# Interface edits in a nanobody against a ParB/Sulfiredoxin domain-containing protein

The target, a ParB/Sulfiredoxin domain-containing protein: MATETISVQWKDEPEEHDYPAAADYLELLAGPKIVRAVVDDLRAAPLSYKKAKDILRAARLELLPPENAHVRRDLIKINNGKSLSPILLVRGDFRTGTPLVIADGYHRVCAIHWADENIAIPAKIAALP

The starting nanobody, numbered sequentially along its chain: QVQLVESGGALVQPGGSLRLSCAASGFTVSNVDMRWYRQAPGKEREWVAGILRKIGFPSYEDSVKGRFTISRDDARNTVYLQMNSLKPEDTAVYYCAAVEIIDSVRGISKEYWGQGTQVTVSS

The predicted pose of the binder on its target:
């Protein structure tokens, strides 16, 4: 007996706590006024869909193994049909060599990649300040 | 023709062990995600364990981690669920499911289900 279903369930918006988490990370890269502006842009950004493999490649980040505690938690959510939050990205600049920044959701990207590297992930993307 | 046939369900005392089998035909178990679910009377079906396609990485729901083991025998095209230290709360119909992604961009999967096998743990 077969049914078609949505392979990964996504929330329509990031959770409110995702934005302060992204801000905490971005403060390692820029001062608080710039970070506030980037986070405001993320809040206002529309969702766009990007493949897990492309996100990791653009960010120049390694694929974390399934044994990673946070990746494992996200894989369990996928298997249970639980919803995942869209991710938060800051666009890179190929002219300067600045990679894409995953401001929130690195472990979710890895979990999706293990499920299928071609699955598109809803993301809010802000411009590099 | 895709078919999943579970077997091995039984009545067992608390603390006992069972091994469930899910024999698959019509597809190769290593090419899809294989999962075990369970449904107790009056409750929603819940995911128990899964094994990722290709690499075979196992994952478990928290309440069974350390007690249950999922495995895949590619030669027999069969997935197993070894259940140890069984508790009355494990009483349920256990279902094997195969999940095939058919459209990665749209995020659409096809799910195949077996008929289930009853596990009863008497208190």
């Amino acid at each position: 007996m077969a049914t078609e279903t949505i392979s990964v369930q996504w929330k329509d918006e990031p959770e409110e706590h995702d934005y302060p988490a992204a801000a905490d990370y971005l403060e390692l890269l820029a001062g608080p006024k710039i970070v506030r502006a980037v986070v405001d842009d993320l809040r206002a950004a529309p969702l766009s869909y990007k493949k897990a493999k492309d996100i990791l490649r653009a960010a120049r980040l390694e694929l974390l193994p399934p044994e990673n505690a946070h990746v494992r938690r996200d894989l369990i959510k996928i298997n249970n049909g639980k919803s995942l939050s869209p991710i938060l990205l800051v666009r890179g600049d190929f002219r300067t060599g600045t990679p894409l920044v995953i401001a929130d959701g690195y472990h979710r990207v890895c979990a999706i990649h293990w499920a299928d590297e071609n699955i598109a992930i809803p993301a809010k993307i802000a411009a590099l300040p | 023709q895709v078919q999943l046939v579970e077997s091995g369900g039984a009545l067992v005392q608390p603390g006992g062990s069972l091994r469930l089998s899910c024999a698959a035909s019509g597809f190769t178990v290593s090419n899809v995600d294989m999962r075990w679910y369970r449904q107790a009377p009056g409750k929603e079906r819940e995911w128990v364990a899964g094994i990722l396609r290709k690499i075979g990485f196992p994952s478990y729901e928290d309440s069974v981690k350390g007690r249950f083991t999922i495995s895949r025998d590619d030669a027999r095209n069969t997935v197993y669920l070894q259940m140890n230290s069984l508790k009355p709360e494990d009483t349920a119909v256990y279902y094997c499911a195969a999940v095939e992604i058919i459209d990665s961009v749209r995020g659409i999967s096809k799910e195949y289900w077996g008929q289930g096998t009853q596990v009863t743990v008497s208190s």

Every structure and outcome here was computed, so each describes a predicted interface and none was measured at the bench.

Trial 1. After S109A, the binder was predicted to bind more tightly. In its CDR3, S109 had made a backbone hydrogen bond with target T5 and rested against S7. Alanine kept both contacts and also packed against T5, suggesting that a methyl suited this spot better than a polar hydroxyl. This variant became the template.

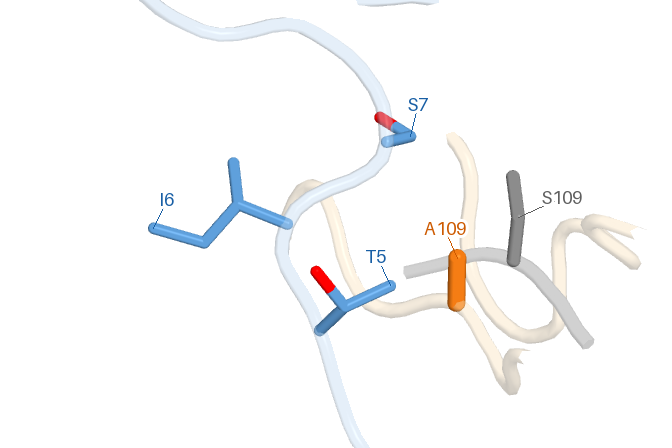
S109A beside target T5, I6 and S7, with the old side chain gray, the new one orange and target residues blue. These views use one predicted model apiece and draw its polar contacts as dashes; only those that persist from model to model count as bonds in the text.

Trial 2. The S59R variant, modelled with the target, was a much weaker binder. S59 in CDR2 had touched target I76 and hydrogen-bonded to N79. With arginine, the binder could not be placed reliably, so crowding by the long side chain was only a plausible explanation. The template kept serine.

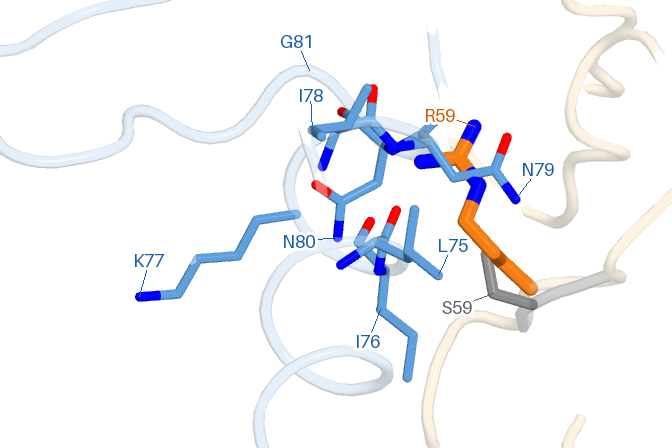
S59R laid onto the earlier design's pose, with target L75 through G81.

Trial 3. Once G107N was introduced, the predicted binding became tighter. The CDR3 glycine had offered only a main-chain hydrogen bond to target S7. Asparagine lay against I6 and bonded to the S7 side chain and the backbone of S7 and V8. Its amide, both donor and acceptor, probably matched these polar groups well. The edit was carried forward.

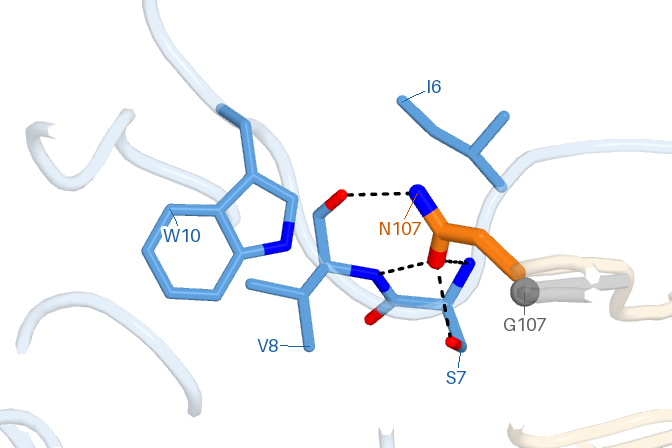
G107N with target I6, S7, V8 and W10.

Trial 4. The K110L variant's computed grip was about the same as the template's. K110 in CDR3 had only grazed target T3 and T5. Leucine settled against A2 and E4, while binder I101 lost contact with target I119, perhaps an even trade. Lysine stayed.

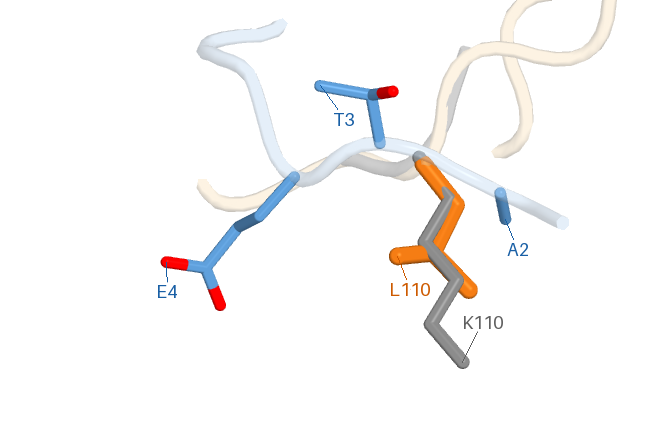
K110L with target A2, T3 and E4.

Trial 5. N107L was predicted to leave the binder far less able to bind. Leucine still touched target I6 and made a main-chain bond with S7, but the amide's hydrogen bonds were gone. Binder S104 also exchanged its contacts with target D116 and N118 for a backbone bond to A120. Since leucine and asparagine are similar in size, polarity seemed to be what mattered, and N107 was retained.

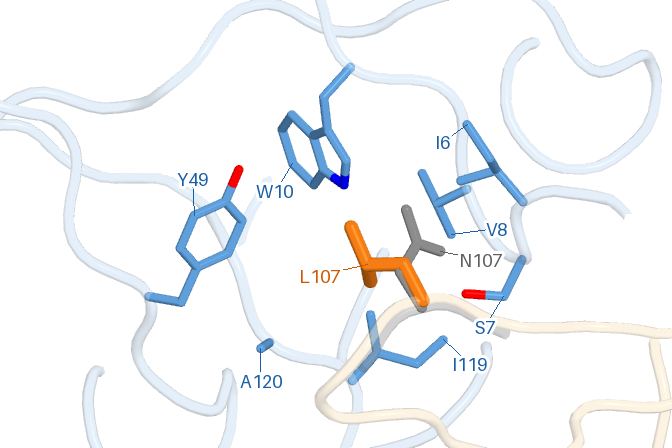
N107L with target I6, S7, V8, I119 and A120.

Trial 6. After P58A, the binder was expected to hold the target more tightly. Both proline and alanine at this CDR2 position merely brushed target N79. Elsewhere, binder R53 gained a salt bridge to target D116, while L52 and I108 lost contact with target L75 and E4, respectively. The benefit was probably indirect, with the loop settling differently once free of the proline ring. A58 joined the template.

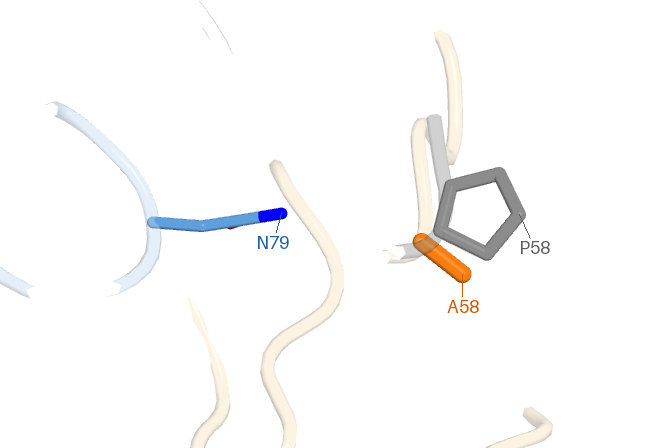
P58A beside target N79.

Trial 7. In the modelled complex, A58K seemed no different as a binder. Lysine, like alanine, hardly reached target N79. That such different side chains fared alike suggested that the earlier gain had come from removing proline. The template kept alanine.

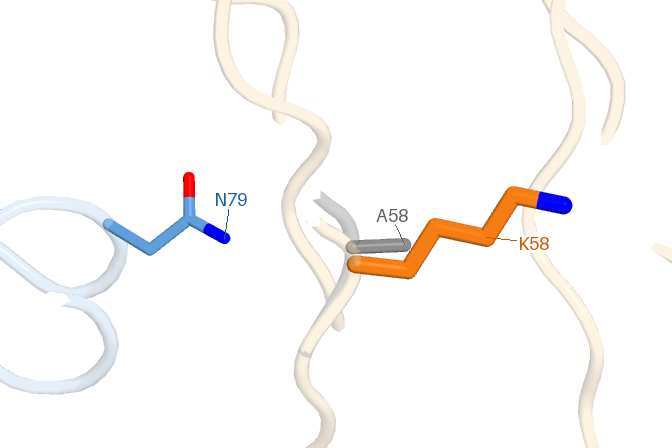
A58K beside target N79.

Trial 8. With K110Y, predicted binding became neither tighter nor weaker. Lysine had skimmed target T3, whereas tyrosine leaned on E4, as binder I108 now did too. As with leucine here, covering a charged and presumably exposed glutamate appeared to be worth little. The edit was not kept.

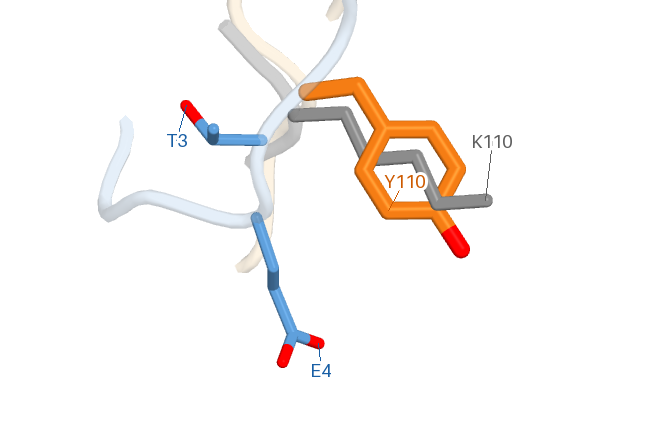
K110Y with target T3 and E4.

Trial 9. The G50Q variant's modelled grip was far looser. The backbone of G50 in CDR2 had hydrogen-bonded to target N79, whereas glutamine only pressed against that residue. Binder R35 lost its bonds to the backbone of target I78 and N79, and W47 lost its bond to N79. New packing by binder W47 and F57 did not compensate. The added side chain probably took up room that N79 needed, and glycine stayed.

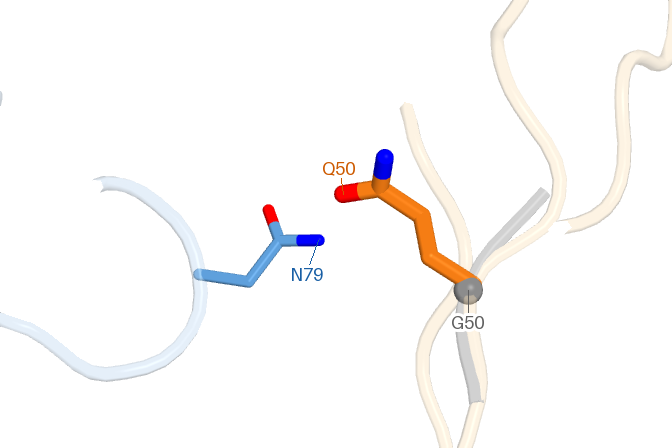
G50Q beside target N79, with the old binder laid onto the new pose.

Trial 10. F57L was expected to leave the binder less able to bind. The CDR2 phenylalanine had spanned R72, L75 and I76 on a target helix. Leucine kept the backbone bond to N79 but no longer reached I76. Although binder L52 and I55 picked up target L75, the broad ring apparently covered this helix better, and it was retained.

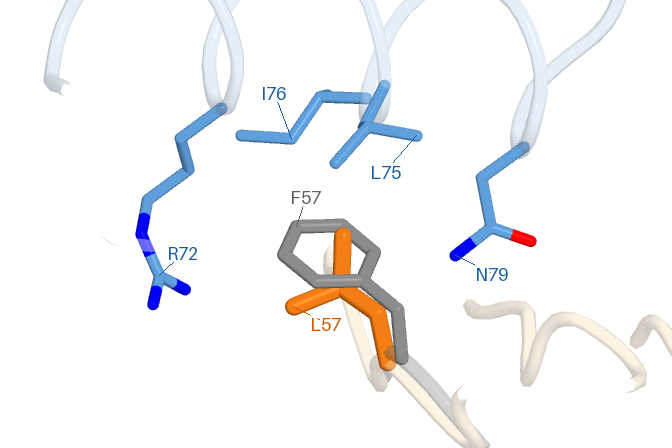
F57L with target R72, L75, I76 and N79.

Trial 11. After G50Y, the binder was predicted to bind far more loosely. No dependable arrangement of the complex emerged, so the tyrosine's contacts could not be read. Together with G50Q, the result suggested that there was no room for bulk where the binder's backbone met target N79. The template was unchanged.

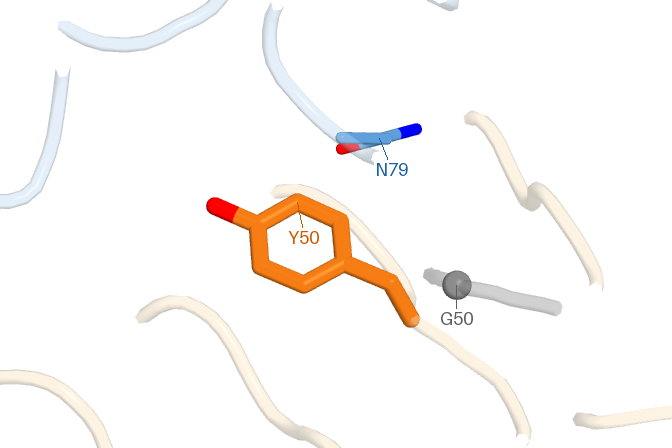
G50Y with target N79.

Trial 12. The I55V + F57V variant was modelled as a weaker binder. In CDR2, V55 kept isoleucine's contact with target W114 and added P66. V57 held on to L75 and the backbone bond to N79 but lost R72 and I76. Given F57L, the missing ring was the likelier cause, though the pair did not separate the effects. Neither edit was kept.

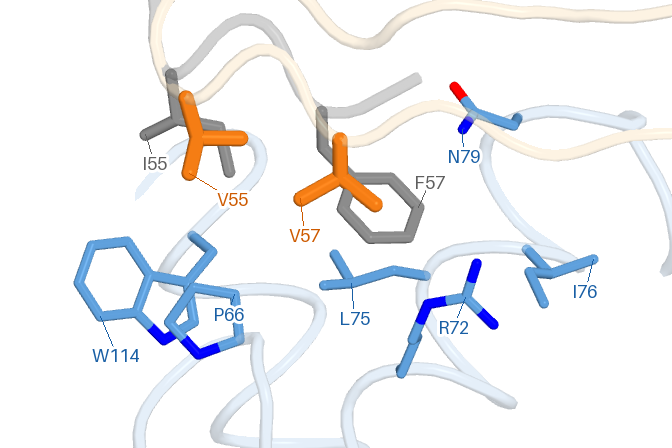
I55V + F57V with target P66, R72, L75, I76, N79 and W114.

Trial 13. Once L52F + Y112T was introduced, computed binding became weaker. L52 in CDR2 had touched target N79, and phenylalanine also reached L75, I78 and A115, but binder G50 and F57 lost their backbone bonds to N79. In CDR3, threonine scarcely met target A2, on which tyrosine had rested. Either edit could have been responsible, and both were dropped.

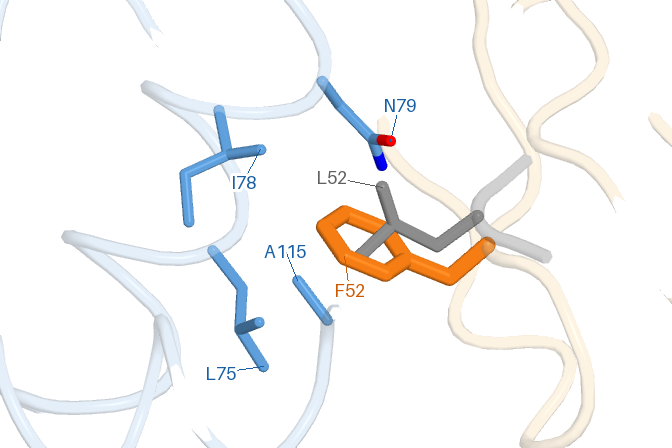
L52F with target L75, I78, N79 and A115.

Trial 14. The V105I variant's predicted grip was no tighter or looser. The CDR3 valine had sat at the fringe of target K51, N118 and A120. Isoleucine made fuller contact with K51, and binder N107 gained a main-chain bond to target S7, apparently to little effect. Valine remained.

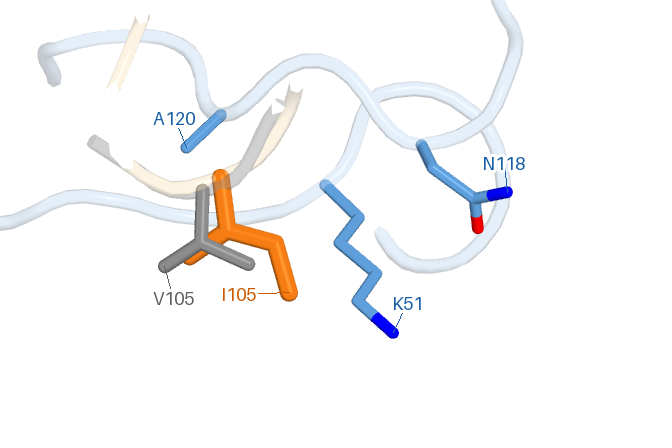
V105I with target K51, N118 and A120.

Trial 15. I51Q + V99L was expected to leave the binder about as able to bind as before. In CDR2, a glancing contact between position 51 and target N79 became a backbone hydrogen bond, while L99 in CDR3 lay against S7 as valine had. Binder K54 and I55 also reached target D116 and P66, respectively. The contacts did not explain the lack of gain, and the template stood.

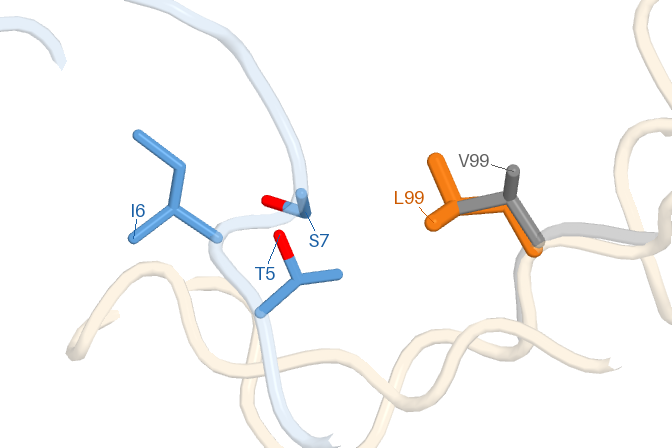
V99L with target T5, I6 and S7.

Trial 16. After I55L, the binder was predicted to bind as before. Isoleucine had contacted target W114, and leucine extended this to P66 and L75. This hydrophobic patch seemed to accept either isomer, and the template kept isoleucine.

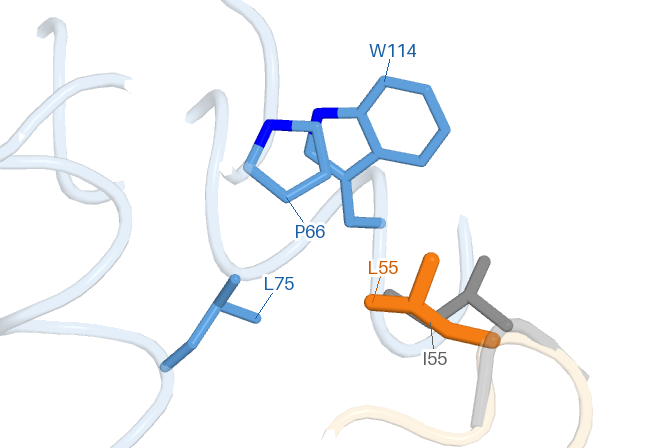
I55L with target P66, L75 and W114.

Trial 17. The V32A + V99I variant, modelled with the target, was a stronger binder. Position 32 in CDR1 had no consistent target contact before or after, and I99 only grazed T5 and S7, where valine had packed against S7. Binder K54 gained target A115 and D116, I55 gained P66, and S104 lost I119. The loops may have been repositioned from within, but neither edit could be credited alone. Both entered the template.

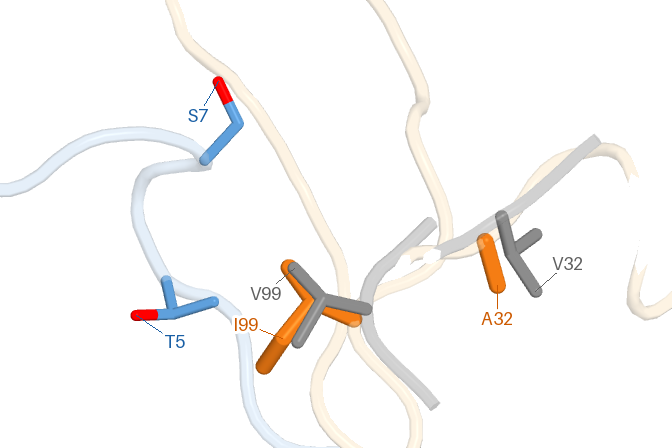
V32A + V99I with target T5 and S7.

Trial 18. With S59Y in place, predicted binding became much weaker. Tyrosine preserved serine's contact with target I76 and its hydrogen bond to N79, and added packing on L75 and N79. However, binder R35 and W47 lost their bonds to the target backbone around I78 and N79, despite new bonds from R35 and Y37 to N79. As with arginine, bulk here probably disturbed the close fit. Serine stayed.

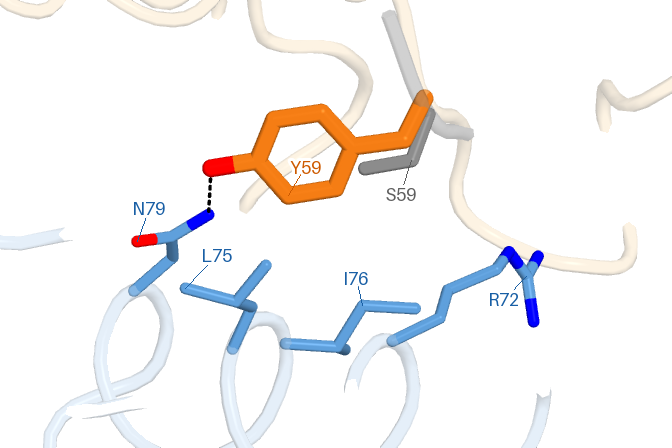
S59Y with target R72, L75, I76 and N79, the old binder laid onto the new pose.

The best design of the series carried V32A + P58A + V99I + G107N + S109A and was predicted to bind far better than the start, with a confidently modelled interface.

Its sequence: QVQLVESGGALVQPGGSLRLSCAASGFTVSNADMRWYRQAPGKEREWVAGILRKIGFASYEDSVKGRFTISRDDARNTVYLQMNSLKPEDTAVYYCAAIEIIDSVRNIAKEYWGQGTQVTVSS

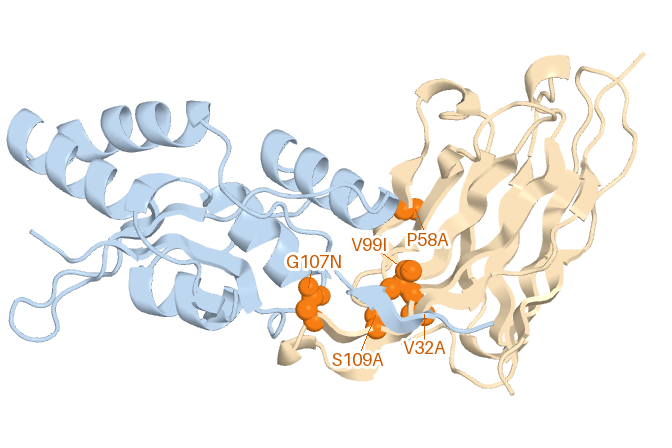
The final complex, target pale blue and binder pale orange, with side chains that differ from the start as orange spheres.

The predictions favored a binder that fitted closely around target N79. Binder R35, W47, S59 and the backbone of G50, I51 and F57 all hydrogen-bonded to that residue. This arrangement did best with glycine at 50, a small polar serine at 59, an aromatic ring at 57 across target R72, L75 and I76, and alanine or lysine in place of proline at 58. Nearby, an aliphatic residue at binder position 55 covered target P66 and W114, and R53 paired with target D116.

CDR3 ran along the target's N-terminal strand, with binder A109 and E111 making backbone bonds to T5 and T3. Here the predictions favored a methyl at 109 and a hydrogen-bonding amide at 107, and were indifferent to the edits tried at 105 and 110. They argued against bulk at 50 or 59, a smaller aliphatic residue at 57, a hydrophobe at 107, and extra packing gained at the expense of the hydrogen bonds around target N79.